Nanobody design against nucleoid-associated protein GXZ13_02155

The target is nucleoid-associated protein GXZ13_02155 from a Synergistaceae bacterium.

Target sequence: MKMDKLLKQAKILQEQMDKMQKELSQKIIIGEAGGGMVKIEMNGNGEALSVSISPEVVNSDDIEMLEDLVLAALKDAILKKEDISNKNINSISQNFGDLPNWI

Starting nanobody, numbered sequentially along the chain: QVQLVESGGGLVQPGGSLRLSCAASGFIFSAAIMNWYRQVPGQGLEWVTSITTGGTANYADSVKGRFTVSRDNPKSTVSLQMNSLKPEDTGVYYCMAIDEERKYRLHWGQGTQVTVSS

Backbone model:
Amino acid sequence: MKMDKLLKQAKILQEQMDKMQKELSQKIIIGEAGGGMVKIEMNGNGEALSVSISPEVVNSDDIEMLEDLVLAALKDAILKKEDISNKNINSISQNFGDLPNWI
Amino acid sequence: QVQLVESGGGLVQPGGSLRLSCAASGFIFSAAIMNWYRQVPGQGLEWVTSITTGGTANYADSVKGRFTVSRDNPKSTVSLQMNSLKPEDTGVYYCMAIDEERKYRLHWGQGTQVTVSS
């Protein structure tokens, strides 16, 4: 009796996580640096999708600046992805015990 | 194969303290969000606390200021320090991992009993 109720609650939580994972895969996150001169696109699950580099920052005499901008754009994208995914995960896991008991 | 093994439960008087531990194996621990849930007798699961991969902790209102969650990634363990324990903290405490690398698959421990009673 108790075990059946716990298993049902765990399954509902897993289903909510599965739904969230699918929704995150559809979200697009853009990390930027240099006022948008370097942009990195990823989805909410952290899959890299594209990189965009403005010709204005492509200078063979200063490759280090380009490398710094790419790294900064990547870090920005990762921070934004973590913020979105953690907020969604926290909403699901933290609110689970307060859900209406419709079982 | 994934395992989460809780320990540190027991009987304690009101106002006492306990430290729970959860040893993890079979998945990338540093890439998982770790949680503690509890089941009060006769009730369902209640979220107690979580700690993100980056170490940010969140707590249920009922335990804020009394409980502290921490993680040790090299040892693949998460711990729950429970201070100022009350009879309503009585229950079975479950460790749970949200495994991002396996598409947010949830991994559950078997639980450890905490009893707060005079």

All structures here are computed, and every statement about binding comes from a prediction of the interface rather than a measurement.

The first mutant changes I to M at position 98, in the nanobody's CDR3, where the isoleucine rests against the target's M17. It is predicted to be a worse binder than the starting design and is set aside. The methionine touches both M17 and I89 of the target, and the nanobody's Y37 reaches target L13. These added contacts do not explain the result, though a flexible methionine may cost more to hold in place.

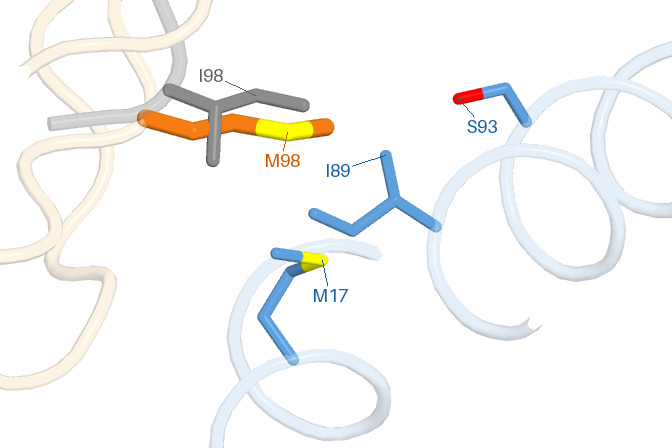
I to M at position 98 near target M17, I89 and S93, with the old side chain gray, the new one orange and target residues blue. Dashes in these pictures mark polar contacts in a single prediction; a bond that most other predictions lack is treated as absent in the text.

The next mutant changes Y to D at position 104 in CDR3. The tyrosine lies against target M20, Q21 and I89, and its backbone hydrogen bonds to target Q14. The nanobody bearing aspartate is predicted to stick far worse than the starting design, and no reliable complex emerges. A short, charged side chain is probably a poor substitute for a ring covering largely nonpolar surface.

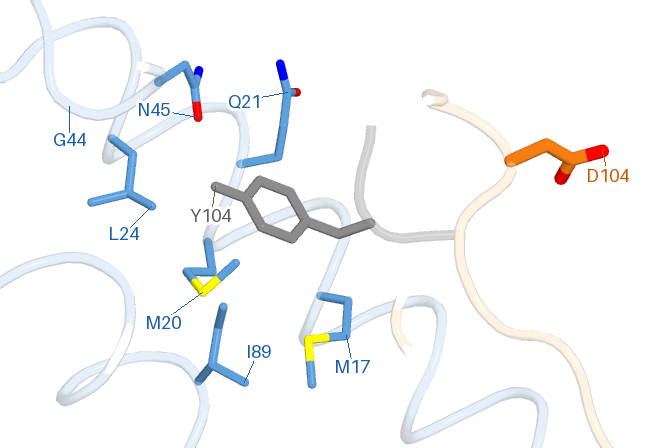
Y to D at position 104, laid onto the earlier design's pose, near target M17, M20, Q21 and I89.

Another CDR3 mutant changes L to Y at position 106. The leucine sits against L13, Q14 and M17 on a target helix, with a backbone hydrogen bond to Q14. In the model this change strongly disfavors complex formation, and the nanobody's placement becomes uncertain. The site likely calls for a leucine-sized nonpolar group, leaving too little room for tyrosine.

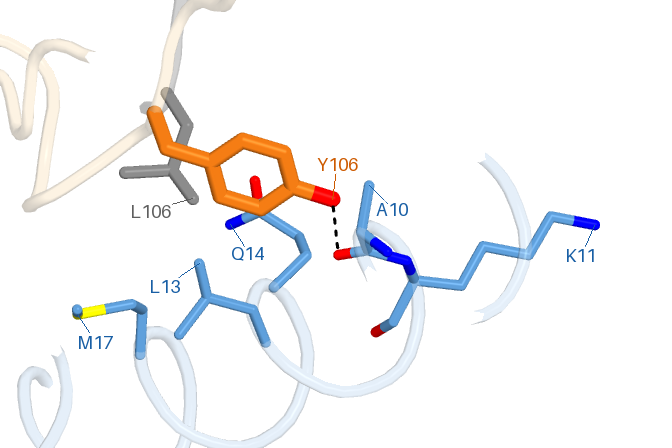
L to Y at position 106 beside target A10, L13, Q14 and M17.

One mutant combines I to T at position 33 in CDR1 with G to R at position 54 and A to T at position 57 in CDR2. The isoleucine touches target I89, while the other two make no lasting contact. The predicted binding is about as good as that of the starting design, which is retained. The new R54 lies along target L79 and E82 and forms salt bridges with E82 and D83, and the nanobody's T52 meets target N86. Its T33 only grazes target N86 and I89, and its T57 stays clear. Gains and losses may cancel, but they cannot be separated here.

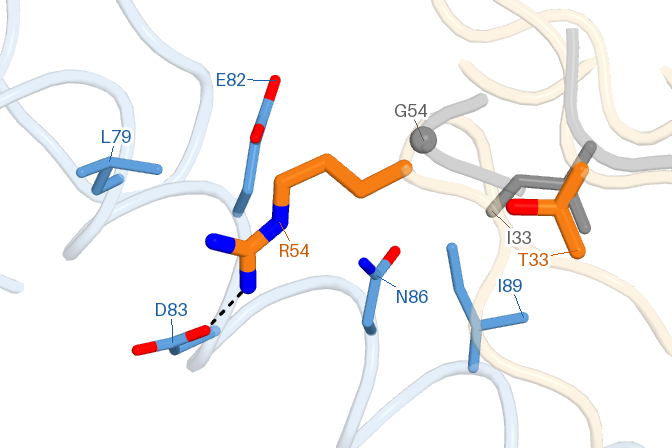
G to R at position 54 and I to T at position 33, with target L79, E82, D83, N86 and I89.

Back at position 98, a mutant changes I to L, again replacing the residue against target M17. This nanobody is expected to stick worse than the starting design. The leucine touches target M17 and I89 and the nanobody's Y37 gains target L13, but its I33 loses target I89. Since leucine and methionine both fall short, isoleucine's shape, branched close to the backbone, may matter as well as its nonpolar character.

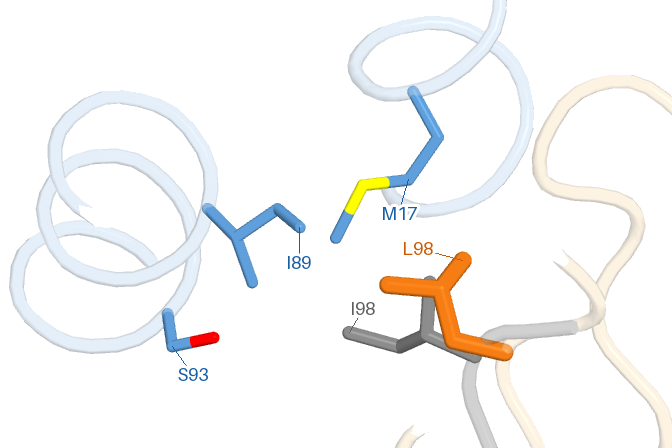
I to L at position 98 near target M17, I89 and S93.

The next mutant has I to T at position 33, T to R at position 53 and G to R at position 54. Of the old residues, only the isoleucine has a steady contact, with target I89. Together the changes are predicted to favor complex formation, and this becomes the best design so far, with all three carried forward.

Both CDR2 arginines form salt bridges with target E82, although R53 also comes near the like-charged target K81. The nanobody's T33 only brushes the target, its Y37, T52 and I98 gain target L13, N86 and I89 respectively, and its L45 loses target F96. Charge pairing at E82 is a plausible reason for the gain. No single change can take the credit, as the earlier mutant with T33 and R54 also differs at position 57.

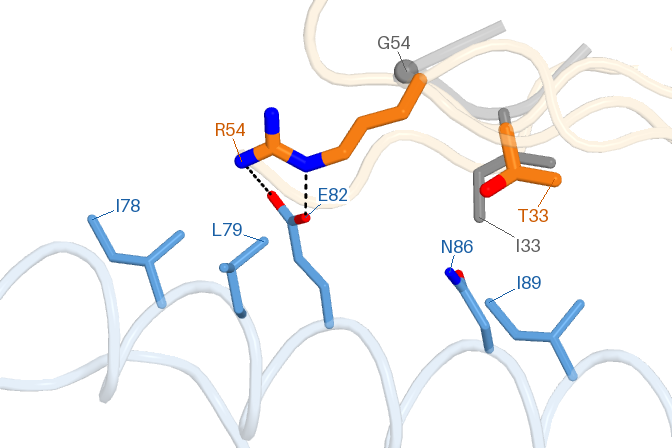
I to T at position 33 and G to R at position 54, with target L79, E82, N86 and I89.

On this background, a mutant changes I to R at position 98, where the isoleucine now touches both M17 and I89 of the target. It is computed to be a far worse binder than the best design so far, with no dependable binding geometry. Burying a charge between two nonpolar side chains is probably costly.

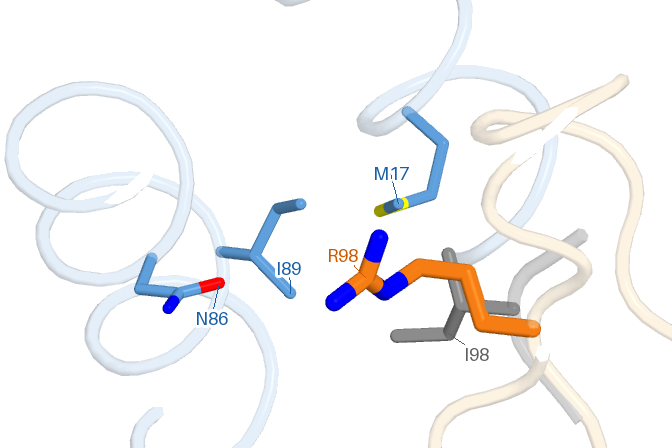
I to R at position 98 near target M17, N86 and I89.

Further along CDR3, a mutant changes E to P at position 100, where the glutamate forms a salt bridge with target K81. It is predicted to stick about as well as the best design so far, and the change is not kept. The proline makes no lasting contact, and the nanobody's R53 is no longer close to K81. Either the salt bridge is worth little, or relief of that repulsion offsets its loss.

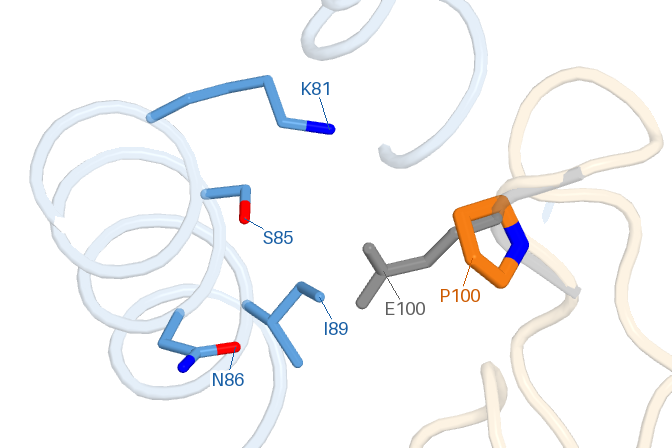
E to P at position 100 with target K81, S85, N86 and I89.

In CDR2, a mutant changes R to V at position 54, where the arginine pairs with target E82. The change likely disfavors complex formation compared with the best design so far. Valine does not engage the target, and the nanobody's T52 and I98 lose target N86 and I89, while its Y37 and L45 regain target S93 and F96. This suggests that the arginine's reach and charge help secure the loop.

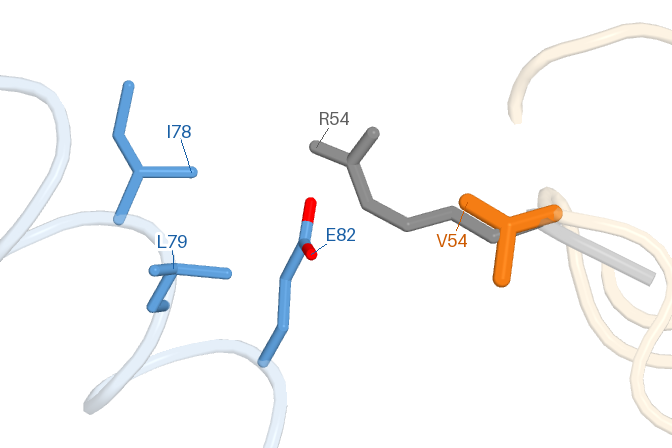
R to V at position 54 near target I78, L79 and E82.

The following mutant changes S to E at position 50 in CDR2, I to T at position 98 and L to P at position 106. The serine grazes target N90, the isoleucine touches target M17 and I89, and the leucine meets target L13, Q14 and M17. The combination is predicted to bind far worse than the best design so far and yields no trustworthy complex. The blame cannot be divided, but both CDR3 changes reduce nonpolar bulk, and proline cannot donate a backbone hydrogen bond.

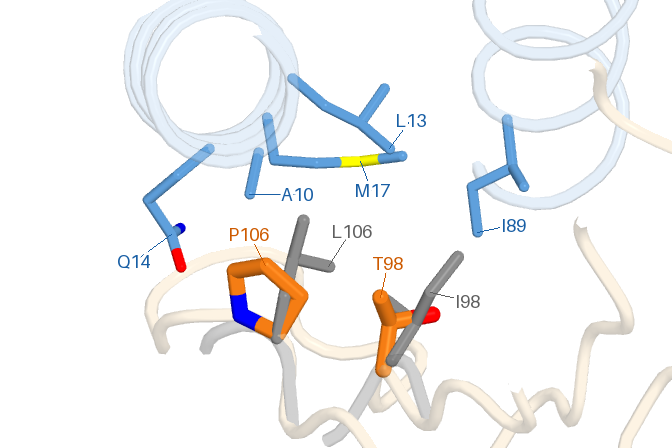
L to P at position 106 and I to T at position 98, laid onto the earlier design's pose, with target L13, Q14, M17 and I89.

Another mutant combines R to H at position 54, Y to D at position 104 and R to W at position 105. R54 pairs with target E82, Y104 meets target Q14, M20, Q21 and I89, and R105 in CDR3 only brushes target Q14. This nanobody is expected to stick far worse than the best design so far, and the model cannot place it reliably. The aspartate, which had this effect alone, may be enough to explain it.

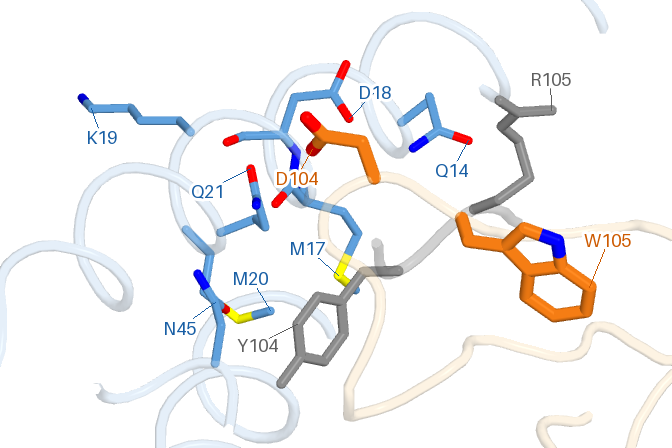
Y to D at position 104 and R to W at position 105, laid onto the earlier design's pose, near target Q14, M17, M20 and Q21.

L to Y at position 106 is then tested with the CDR2 arginines present, the leucine still lying against target L13, Q14 and M17. The change is again predicted to strongly disfavor complex formation, and the pose is uncertain. The salt bridges at target E82 apparently cannot make up for a poor fit here.

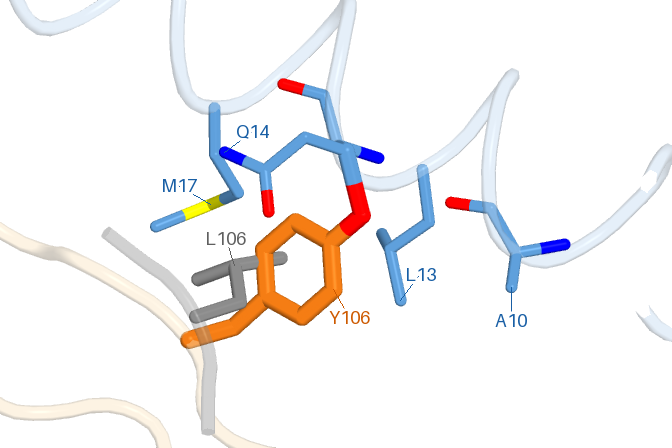
L to Y at position 106 against target A10, L13, Q14 and M17.

The next mutant changes Y to I at position 104, replacing the ring that lies on target M20, Q21 and I89. It is modelled as a far worse binder than the best design so far. The isoleucine touches target M17, Q21 and I89, and its backbone hydrogen bonds to target Q14 and Q21, but it misses M20. Nearby contacts shift too, with the nanobody's Y37 and T52 losing target L13 and N86. Nonpolar character alone seems insufficient, and the ring's length and flat face probably matter.

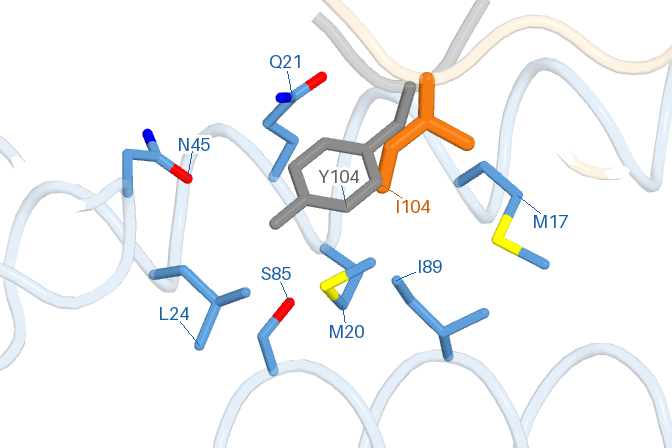
Y to I at position 104 near target M17, M20, Q21 and I89.

In CDR2, a mutant changes N to W at position 58, where the asparagine hydrogen bonds to target N90. The nanobody bearing tryptophan is predicted to stick better, so it becomes the best design so far and the change is carried forward. The ring lies across target N86 and N90. Covering this stretch of helix is probably worth more than an exposed hydrogen bond that water can replace.

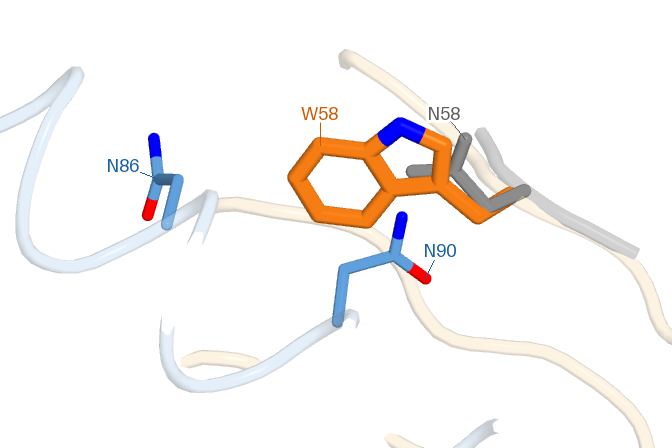
N to W at position 58 beside target N86 and N90.

A further mutant has T to P at position 52, Y to G at position 104 and L to Y at position 106. The CDR2 threonine touches target N86, the tyrosine target M20 and Q21, and the leucine target L13, Q14 and M17. The set is computed to strongly disfavor complex formation, leaving no credible pose. Tyrosine at 106 could account for this alone and glycine removes the ring at 104, so little is learned about the proline.

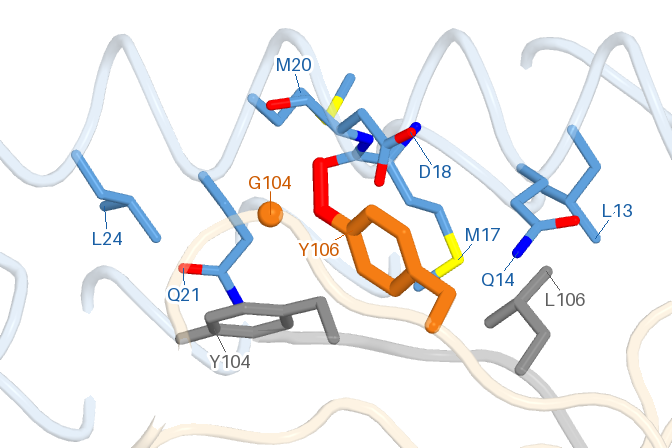
L to Y at position 106 and Y to G at position 104, with target L13, Q14, M17, M20 and Q21.

The next mutant changes S to Y at position 50, where the serine now just grazes target S93. It is predicted to be a far worse binder than the best design so far. The tyrosine touches target I89, N90 and S93 and hydrogen bonds to the backbone of N86, but the nanobody's R54 loses target L79 and its W58 loses target N86. The bulky ring may wedge CDR2 away from the helix.

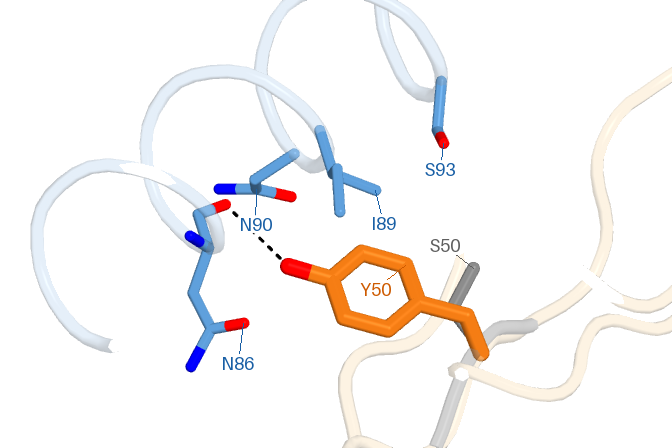
S to Y at position 50 with target N86, I89, N90 and S93.

At position 106, a mutant changes L to D, replacing the residue against target L13, Q14 and M17. It is expected to stick far worse than the best design so far, and no reliable complex forms in the model. Aspartate has a shape similar to leucine but is charged, so the site probably needs nonpolar character as well as the right size.

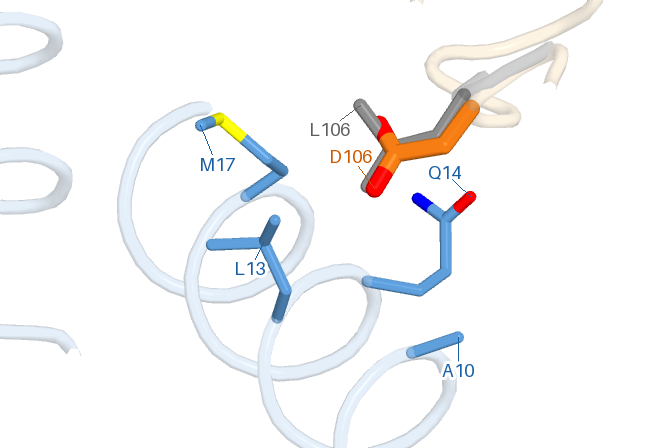
L to D at position 106, laid onto the earlier design's pose, near target A10, L13, Q14 and M17.

Another mutant changes R to Y at position 54, where the arginine lies along target L79 and E82 and forms a salt bridge with E82. The change likely disfavors complex formation relative to the best design so far. Tyrosine still touches E82 but has neither the salt bridge nor the L79 contact. As with valine, a neutral residue seems unable to stand in for the long, positive side chain.

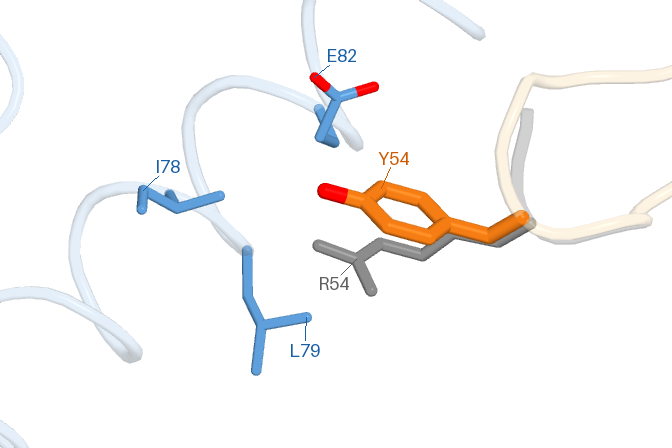
R to Y at position 54 near target I78, L79 and E82.

One mutant changes A to S at position 31 in CDR1, R to T at position 53 and W to T at position 58. The alanine has no lasting contact, the arginine now only brushes target E82, and the tryptophan covers target N86 and N90. It is predicted to be a worse binder than the best design so far. The new S31 and T53 stay off the target, T58 only grazes N90, and the nanobody's R54 and I98 lose target L79 and I89. Loss of the tryptophan is a plausible cause, though it is not isolated here.

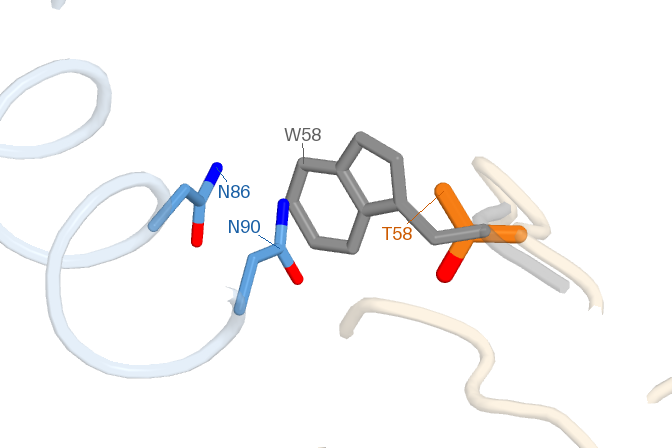
W to T at position 58 beside target N86 and N90.

The best design overall carries I to T at position 33, T to R at position 53, G to R at position 54 and N to W at position 58. It is predicted to bind better than the start, with a confidently modelled interface.

Final sequence: QVQLVESGGGLVQPGGSLRLSCAASGFIFSAATMNWYRQVPGQGLEWVTSITRRGTAWYADSVKGRFTVSRDNPKSTVSLQMNSLKPEDTGVYYCMAIDEERKYRLHWGQGTQVTVSS

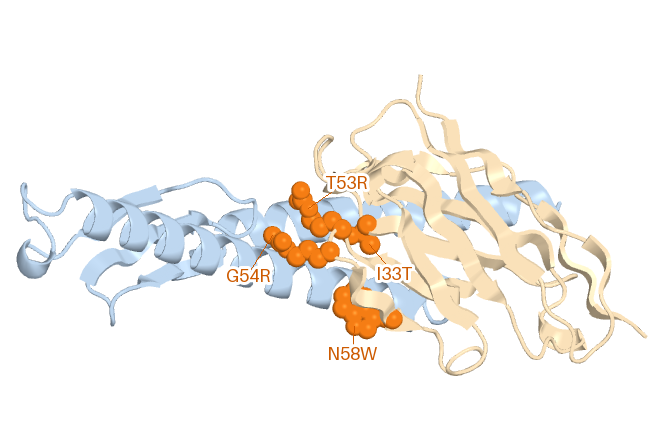
The final complex, with the target pale blue, the nanobody pale orange and the side chains that differ from the start as orange spheres.

The predictions favor a nanobody that keeps a close, nonpolar CDR3 fit to the target's helices. That means isoleucine at 98 against target M17 and I89, tyrosine at 104 against target M20 and Q21, and leucine at 106 against target L13, Q14 and M17, with the backbone at 104 and 106 hydrogen bonding to Q14. Framework residues Y37, Q39, L45, W47 and W108 extend the interface over target L6, Q9, A10, L13, S93, Q94 and F96, although none was varied.

In CDR2, the predictions favor arginine at 54 to pair with target E82, tryptophan at 58 to cover target N86 and N90, and a small residue at 50. The individual value of the nanobody's T33 and R53 is unresolved, and its E100 salt bridge to target K81 appears dispensable. The predictions argue against charge at 98, 104 or 106, bulky rings at 50 or 106, and even nonpolar substitutes at 98 or 104, where extra contacts do not make up for the change in shape.